# Swaps in a minibinder against prefoldin subunit beta

The target was prefoldin subunit beta from Candidatus Lokiarchaeota.

Target sequence: MTINPNDISPELREKLMNLQNLQNNLEFIVNQRIQLESQLRETELAIEELEKTDPDEIVYKSIGGIMVKSSKDKLLSEKKNAKTTSEMRVKTLKQKEERTRNQLQQLSQTLQSELQQQSA

Starting binder: PPPEESEEDEEKLEELSEKSDKLMERIYETDSPREKLILLIARLAILAKMVQISKEAGPIFSEELNEILSLFS

Co-folded model of the target and the binder:
């Protein structure tokens, strides 16, 4: 099916393009959130395993593909700080996601309403 | 996890999905390209409401929007 561009008002075409921009933004935000949530889950698993470790046990962390000696207390503190930071960033992304979804729905409804008025 | 929203959301999602299916039937029955576009955009608005409650609706919305925009090329 092919639509002649001259059969559609420029305002409606612009709103369709704005809707595409909103959807692209939403997909980007969702992908960032999913990626960050995956990192948060890995951090939580690391904390869980470190808490099971004896306080004097030597632990290792990966730096640039090399395993470096560390301590349970140091690594646990680093992971807990990373967890808190990631949780804040996830919360911020969820708020942006909600706002973008609301804008998407509002513009879609506006577009549909305007088209129904024109077809009457 | 907050379970208090899921049953209400499922009912609303089923209602919106039924409306979307009915619009697809009207789109198939319509011969006018302009009328088809009006119905496609009406369905897109329903899909946008579904995106509010279901992450599974996001890819469907995106695919449909991209197909509508491809009609302008």
């Amino acid at each position: 099916m092919t639509i002649n561009p001259n059969d559609i008002s420029p305002e409606l075409r612009e709103k369709l393009m704005n809707l595409q921009n909103l959807q692209n933004n939403l997909e980007f935000i969702v992908n960032q959130r999913i990626q960050l949530e995956s990192q948060l889950r890995e951090t939580e698993l690391a904390i869980e395993e470190l808490e099971k470790t004896d306080p004097d046990e030597i632990v290792y962390k990966s730096i640039g593909g090399i395993m470096v000696k560390s301590s349970k207390d140091k690594l646990l503190s680093e992971k807990k700080n990373a967890k808190t930071t990631s949780e804040m960033r996830v919360k911020t992304l969820k708020q942006k996601e909600e706002r973008t979804r609301n804008q998407l729905q509002q513009l879609s409804q506006t577009l549909q309403s305007e088209l129904q008025q024109q077809s009457a | 996890p907050p379970p208090e929203e899921s049953e209400e959301d499922e009912e609303k999602l089923e209602e919106l999905s039924e409306k979307s299916d009915k619009l697809m039937e009207r789109i198939y029955e319509t011969d006018s390209p302009r009328e088809k576009l009006i119905l496609l955009i009406a369905r897109l608005a329903i899909l946008a409401k579904m995106v509010q409650i279901s992450k599974e609706a996001g890819p469907i919305f995106s695919e449909e929007l991209n197909e509508i925009l491809s009609l302008f090329s």

All structures and binding effects described here were predicted by computation, and none was measured.

## A48Y/F61Y

The predicted effect of A48Y/F61Y on affinity was strongly detrimental relative to the starting design. Binder A48 had rested against target Q105, and binder F61 against target L19, Q23 and L104. The mutant could not be placed reliably. Tyrosine may have crowded either site, particularly the one that had held only a methyl group.

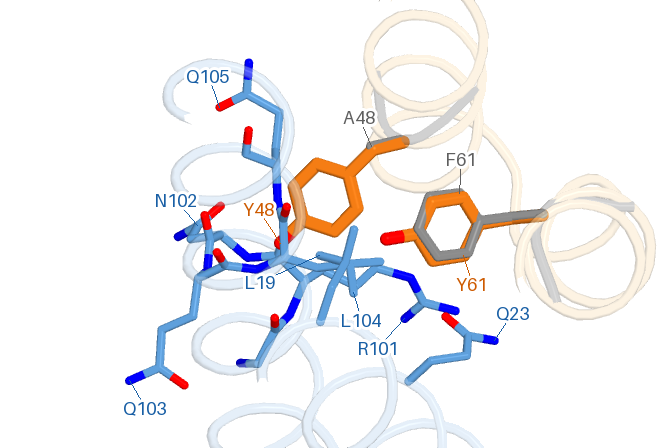
A48Y/F61Y laid onto the earlier pose near target L19, Q23, L104 and Q105, with old side chains gray, new ones orange and target residues blue. In every panel, a dashed line is a polar contact in that particular model; only those that persist from model to model count as bonds in the text.

## F61Y/L65M

With F61Y/L65M, modelled binding appeared diminished compared with the start. Both swaps lay in binder helix 3, where F61 and L65 had shared target L19, and L65 also met target Q20. No dependable pose emerged. A hydroxyl at position 61 may be awkward beside the target's leucines, but neither mutant carrying it isolated that swap.

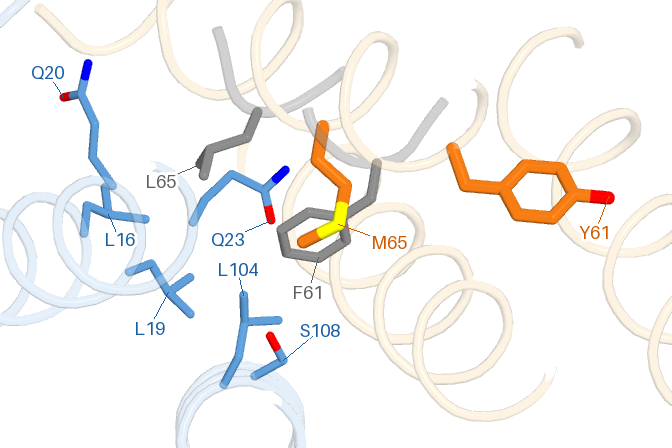
F61Y/L65M with target L16, L19, Q20, Q23, L104 and S108.

## A42Y/Q52S/S62N

Predicted affinity for the A42Y/Q52S/S62N mutant went down from the start. Binder A42 had touched target Q112, while binder Q52 and S62 had hydrogen-bonded to target N102 and E27, respectively. Added bulk or disturbed hydrogen bonds could explain the drop, but the mutant's placement was too uncertain to tell.

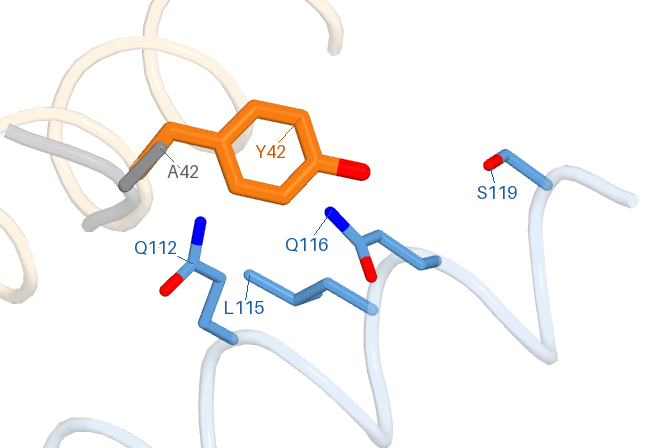
A42Y beside target Q112, L115, Q116 and S119.

## K36I/N66E/I68V

Carrying K36I/N66E/I68V, the binder formed a weaker predicted interaction than the starting design. Binder K36 had lain against target M1, whereas binder N66 and I68 only grazed target Q20 and L16. With no trustworthy pose for the mutant, these peripheral contacts did not explain the loss.

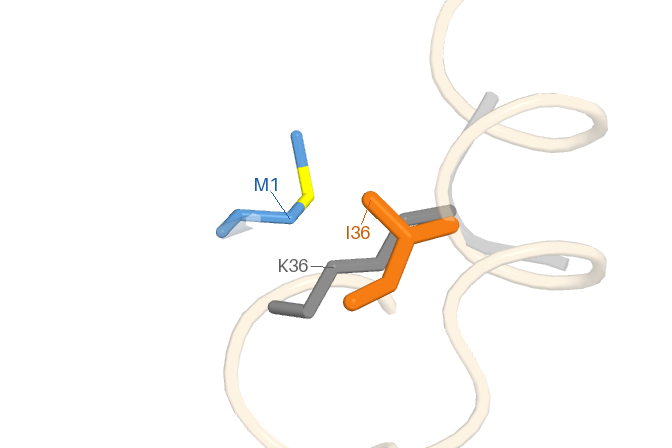
K36I beside target M1.

## I38K/L65M

I38K/L65M was computed to be unfavorable, leaving the start as the best design so far. Binder I38 had made a hydrophobic contact with target L115, and binder L65 had met target L19 and Q20. Both branched side chains became longer, flexible ones, one of them charged. The resulting complex was uncertain, and neither swap could be blamed individually.

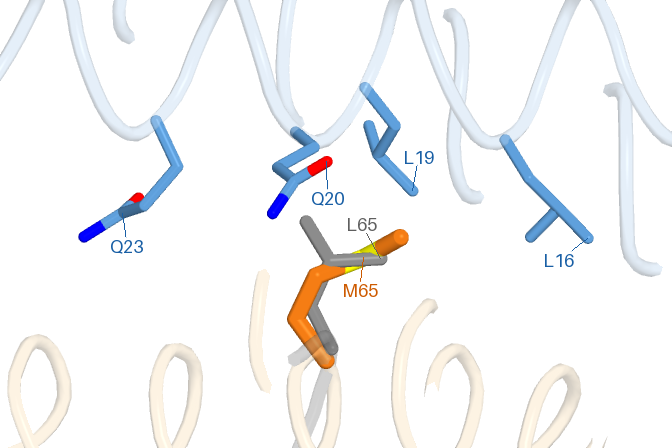
L65M with target L16, L19, Q20 and Q23.

## L44Y/F61L

Given L44Y/F61L, the binder was predicted to bind much more readily than the start, and both swaps were carried forward. In helix 2, Y44 kept the leucine's contact with target L19, reached target S108 and hydrogen-bonded to target Q23. In helix 3, L61 only brushed target Q23 and L104, where phenylalanine had packed.

The aromatic ring over this patch thus moved from one binder helix to the other. Tyrosine suits a surface that mixes leucines with polar groups, and the smaller residue at 61 may have made room for it, though the swaps were not tried separately.

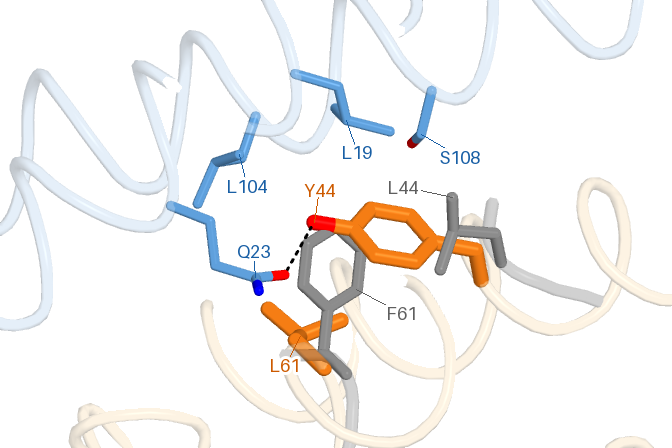
L44Y/F61L with target L19, Q23, L104 and S108.

## I38K/S62R

The expected effect of I38K/S62R on affinity was beneficial, and this mutant became the best design so far. Binder S62 had by now only skimmed target Q23 and E27. The longer, positive R62 lay along target Q23, hydrogen-bonded to N24 and formed a salt bridge with E27. Binder K38 met target S119 instead of L115. The arginine's polar contacts were a plausible source of the gain, although the lysine may have contributed.

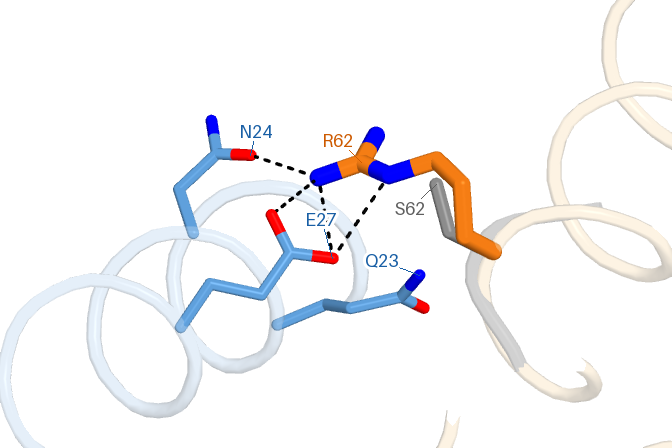
S62R with target Q23, N24 and E27.

## P33A/A42L/R62E

With P33A/A42L/R62E, modelled binding appeared greatly diminished against the best design so far. Binder E62 lost the bonds to target N24 and E27 and put a negative charge near that glutamate, suggesting repulsion. Binder A33 kept target M1 and I3 but lost T2, while binder L42 still touched target Q112. Backbone hydrogen bonds to target R101 also disappeared, so charge may not have been the only cause.

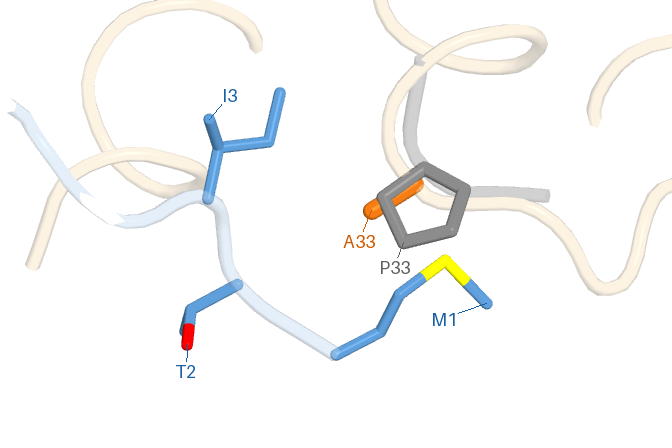
P33A beside target M1, T2 and I3.

## L37Y/K38L/E56D

Predicted affinity for the L37Y/K38L/E56D mutant fell far below that of the best design so far. Binder L37 and K38 had contacted target I3 and S119, respectively, and binder E56 had made a backbone hydrogen bond to target R101. Tyrosine may have been too large beside the target's N-terminus, but no reliable pose was available to check this.

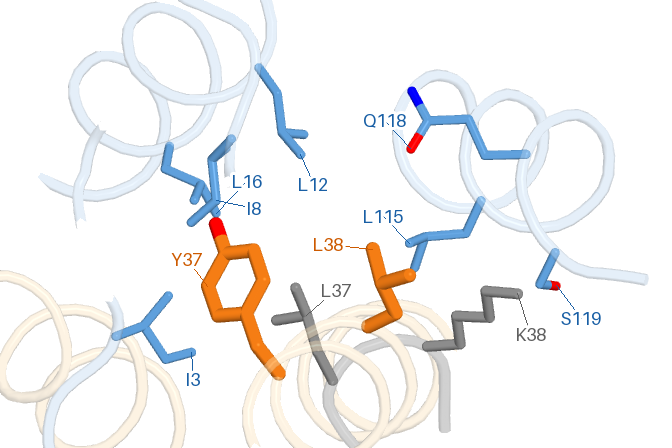
L37Y/K38L with target I3, I8, L115 and S119.

## Y44F/K49E/E56I

Carrying Y44F/K49E/E56I, the binder formed a weaker computed interaction than the best design so far. F44 sat against target L19, L104 and S108 but, lacking the hydroxyl, lost the hydrogen bond to target Q23. Binder E49 still met target Q105, while I56 gave up the backbone bond to target R101. This fitted a useful role for the tyrosine hydroxyl without isolating it.

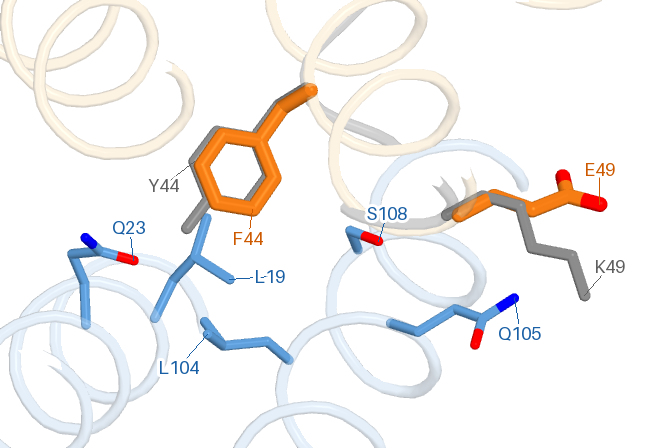
Y44F/K49E with target L19, Q23, L104, Q105 and S108.

## I41M/L65M

I41M/L65M had about no net effect on predicted binding, and the best design so far was retained. Binder M41 kept target L111, Q112 and L115 and added L19 and S108. Binder M65 kept target Q20 and exchanged Q23 for L19. Elsewhere, backbone bonds to target R101 and a contact with target V30 were lost, perhaps offsetting the methionines' wider reach.

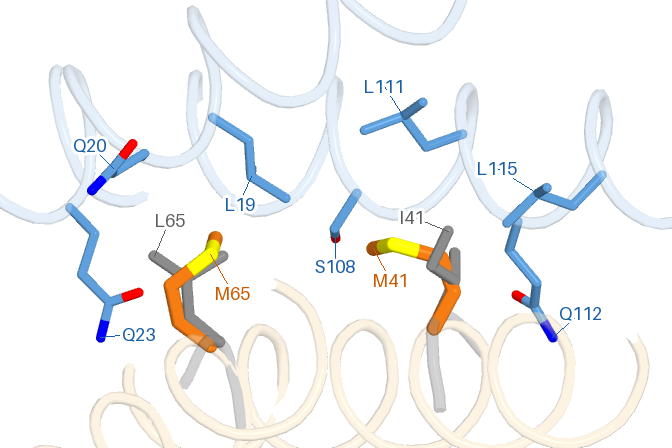
I41M/L65M with target L19, Q20, S108, L111, Q112 and L115.

## A48P/L65F

Given A48P/L65F, the binder was expected to bind far less readily than the best design so far. Binder A48 had faced target Q105, and L65 had lain against target Q20 and Q23. The mutant found no convincing placement. Proline lacks the backbone NH that a helix relies on and may have distorted helix 2, while the rigid ring at 65 could also have fitted poorly.

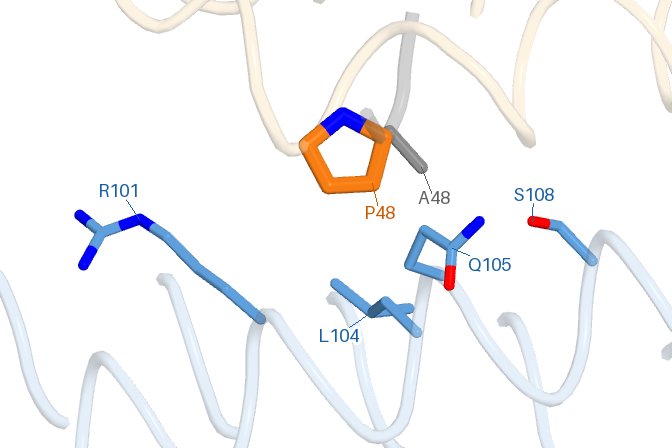
A48P laid onto the earlier pose near target R101, L104, Q105 and S108.

## R62T/L65Q

The computed effect of R62T/L65Q on affinity was strongly detrimental relative to the best design so far. Binder T62 hydrogen-bonded to target Q23, but the arginine's links to target N24 and E27 were gone. Binder Q65 kept the leucine's contacts with target Q20 and Q23, now with a polar side chain. The lost salt bridge, the reduced hydrophobicity or both may have been responsible.

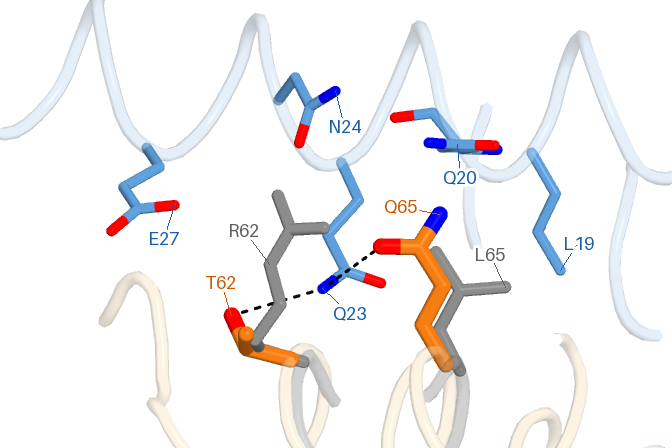
R62T/L65Q with target L19, Q20, Q23, N24 and E27.

## A42N/Q52R/L61A

With A42N/Q52R/L61A, predicted binding appeared much poorer than for the best design so far. Binder Q52 had hydrogen-bonded to target N102 and touched Q105, whereas R52 lay against target R101, another positive residue. Binder N42 only grazed target Q112 and Q116, and A61 lost the backbone bond to target Q23. All three sites gave something up, so the cost may have been shared.

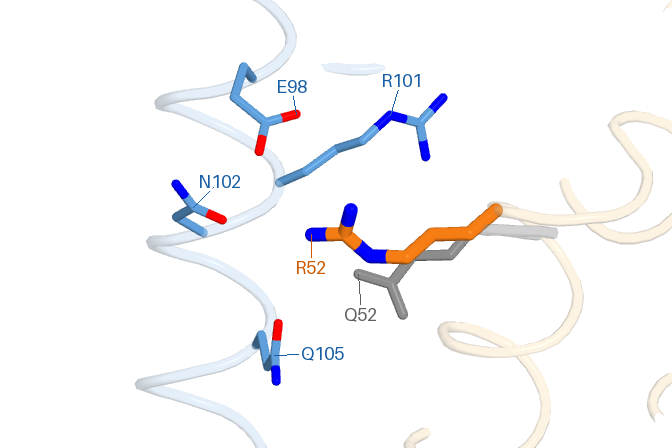
Q52R near target E98, R101, N102 and Q105, with the old binder laid onto the new pose.

## Q52W/A57M

Predicted affinity for the Q52W/A57M mutant went down from the best design so far. Binder W52 leaned on target E98 and R101 without the glutamine's bond to target N102. Binder M57 found no lasting partner, although alanine had touched target V30. Backbone bonds to target R101 and Q23 also went, suggesting that bulk did not make up for lost hydrogen bonds.

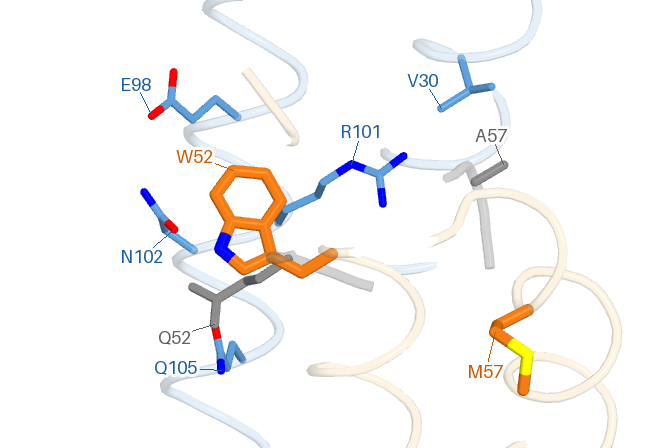
Q52W/A57M with target V30, E98, R101, N102 and Q105.

## K55L/G58I/L65M

Carrying K55L/G58I/L65M, the binder formed a stronger predicted interaction than the best design so far, and all three helix 3 swaps were kept. L55 traded a backbone bond to target R101 for contact with target V30. I58 settled against target L26 and E27, where glycine had made no steady contact, and M65 met target L19 and Q20. Binder Q52 also gained hydrogen bonds to target Q105 and the backbone of R101.

Covering target L26 and V30 with aliphatic side chains plausibly helped. L65M had also appeared in losing and neutral mutants, so its own contribution remained unclear.

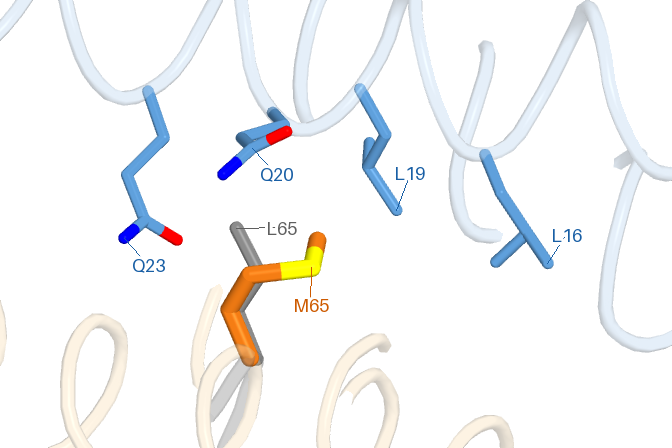
L65M with target L16, L19, Q20 and Q23.

## I38K/L44Y/K55L/G58I/F61L/S62R/L65M

The best design overall combined these seven swaps. It was predicted to bind far better than the start, with a confidently modelled interface.

Final binder: PPPEESEEDEEKLEELSEKSDKLMERIYETDSPREKLKLLIARYAILAKMVQISLEAIPILREEMNEILSLFS

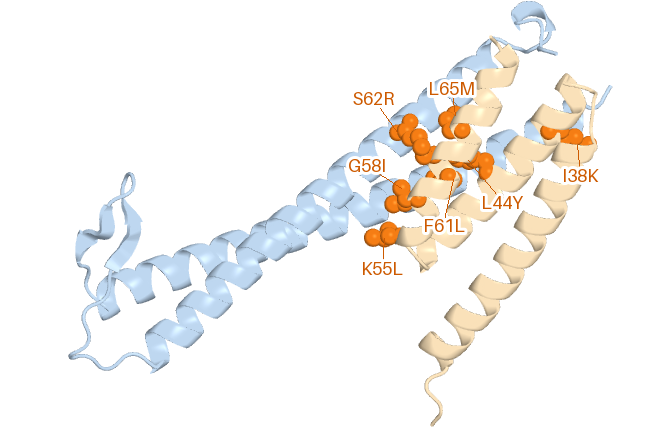
The whole final complex, with the target pale blue, the binder pale orange and side chains that differ from the start as orange spheres.

At the center of the interface, the predictions favored tyrosine at binder position 44, covering target L19, L104 and S108 and bonding to Q23, paired with leucine at binder position 61. They favored a long, positive arginine at 62 for target N24 and E27, and glutamine at 52, whose amide can both donate and accept hydrogen bonds, for target R101, N102 and Q105.

Around these, the favored side chains were hydrophobic: binder L55 and I58 on target V30 and L26, binder I41 on target L111 and L115, and binder M65 on target L19. Binder P33, L37, L71 and F72 gathered around target I3.

Mutants fared worse in the predictions when they carried glutamate or a short polar replacement at binder position 62, replaced Q52, put tyrosine at 61, or exchanged the alanines at 42 and 48 for larger residues or, at 48, proline. Each of these swaps came with others, so the case for avoiding any one of them is an inference.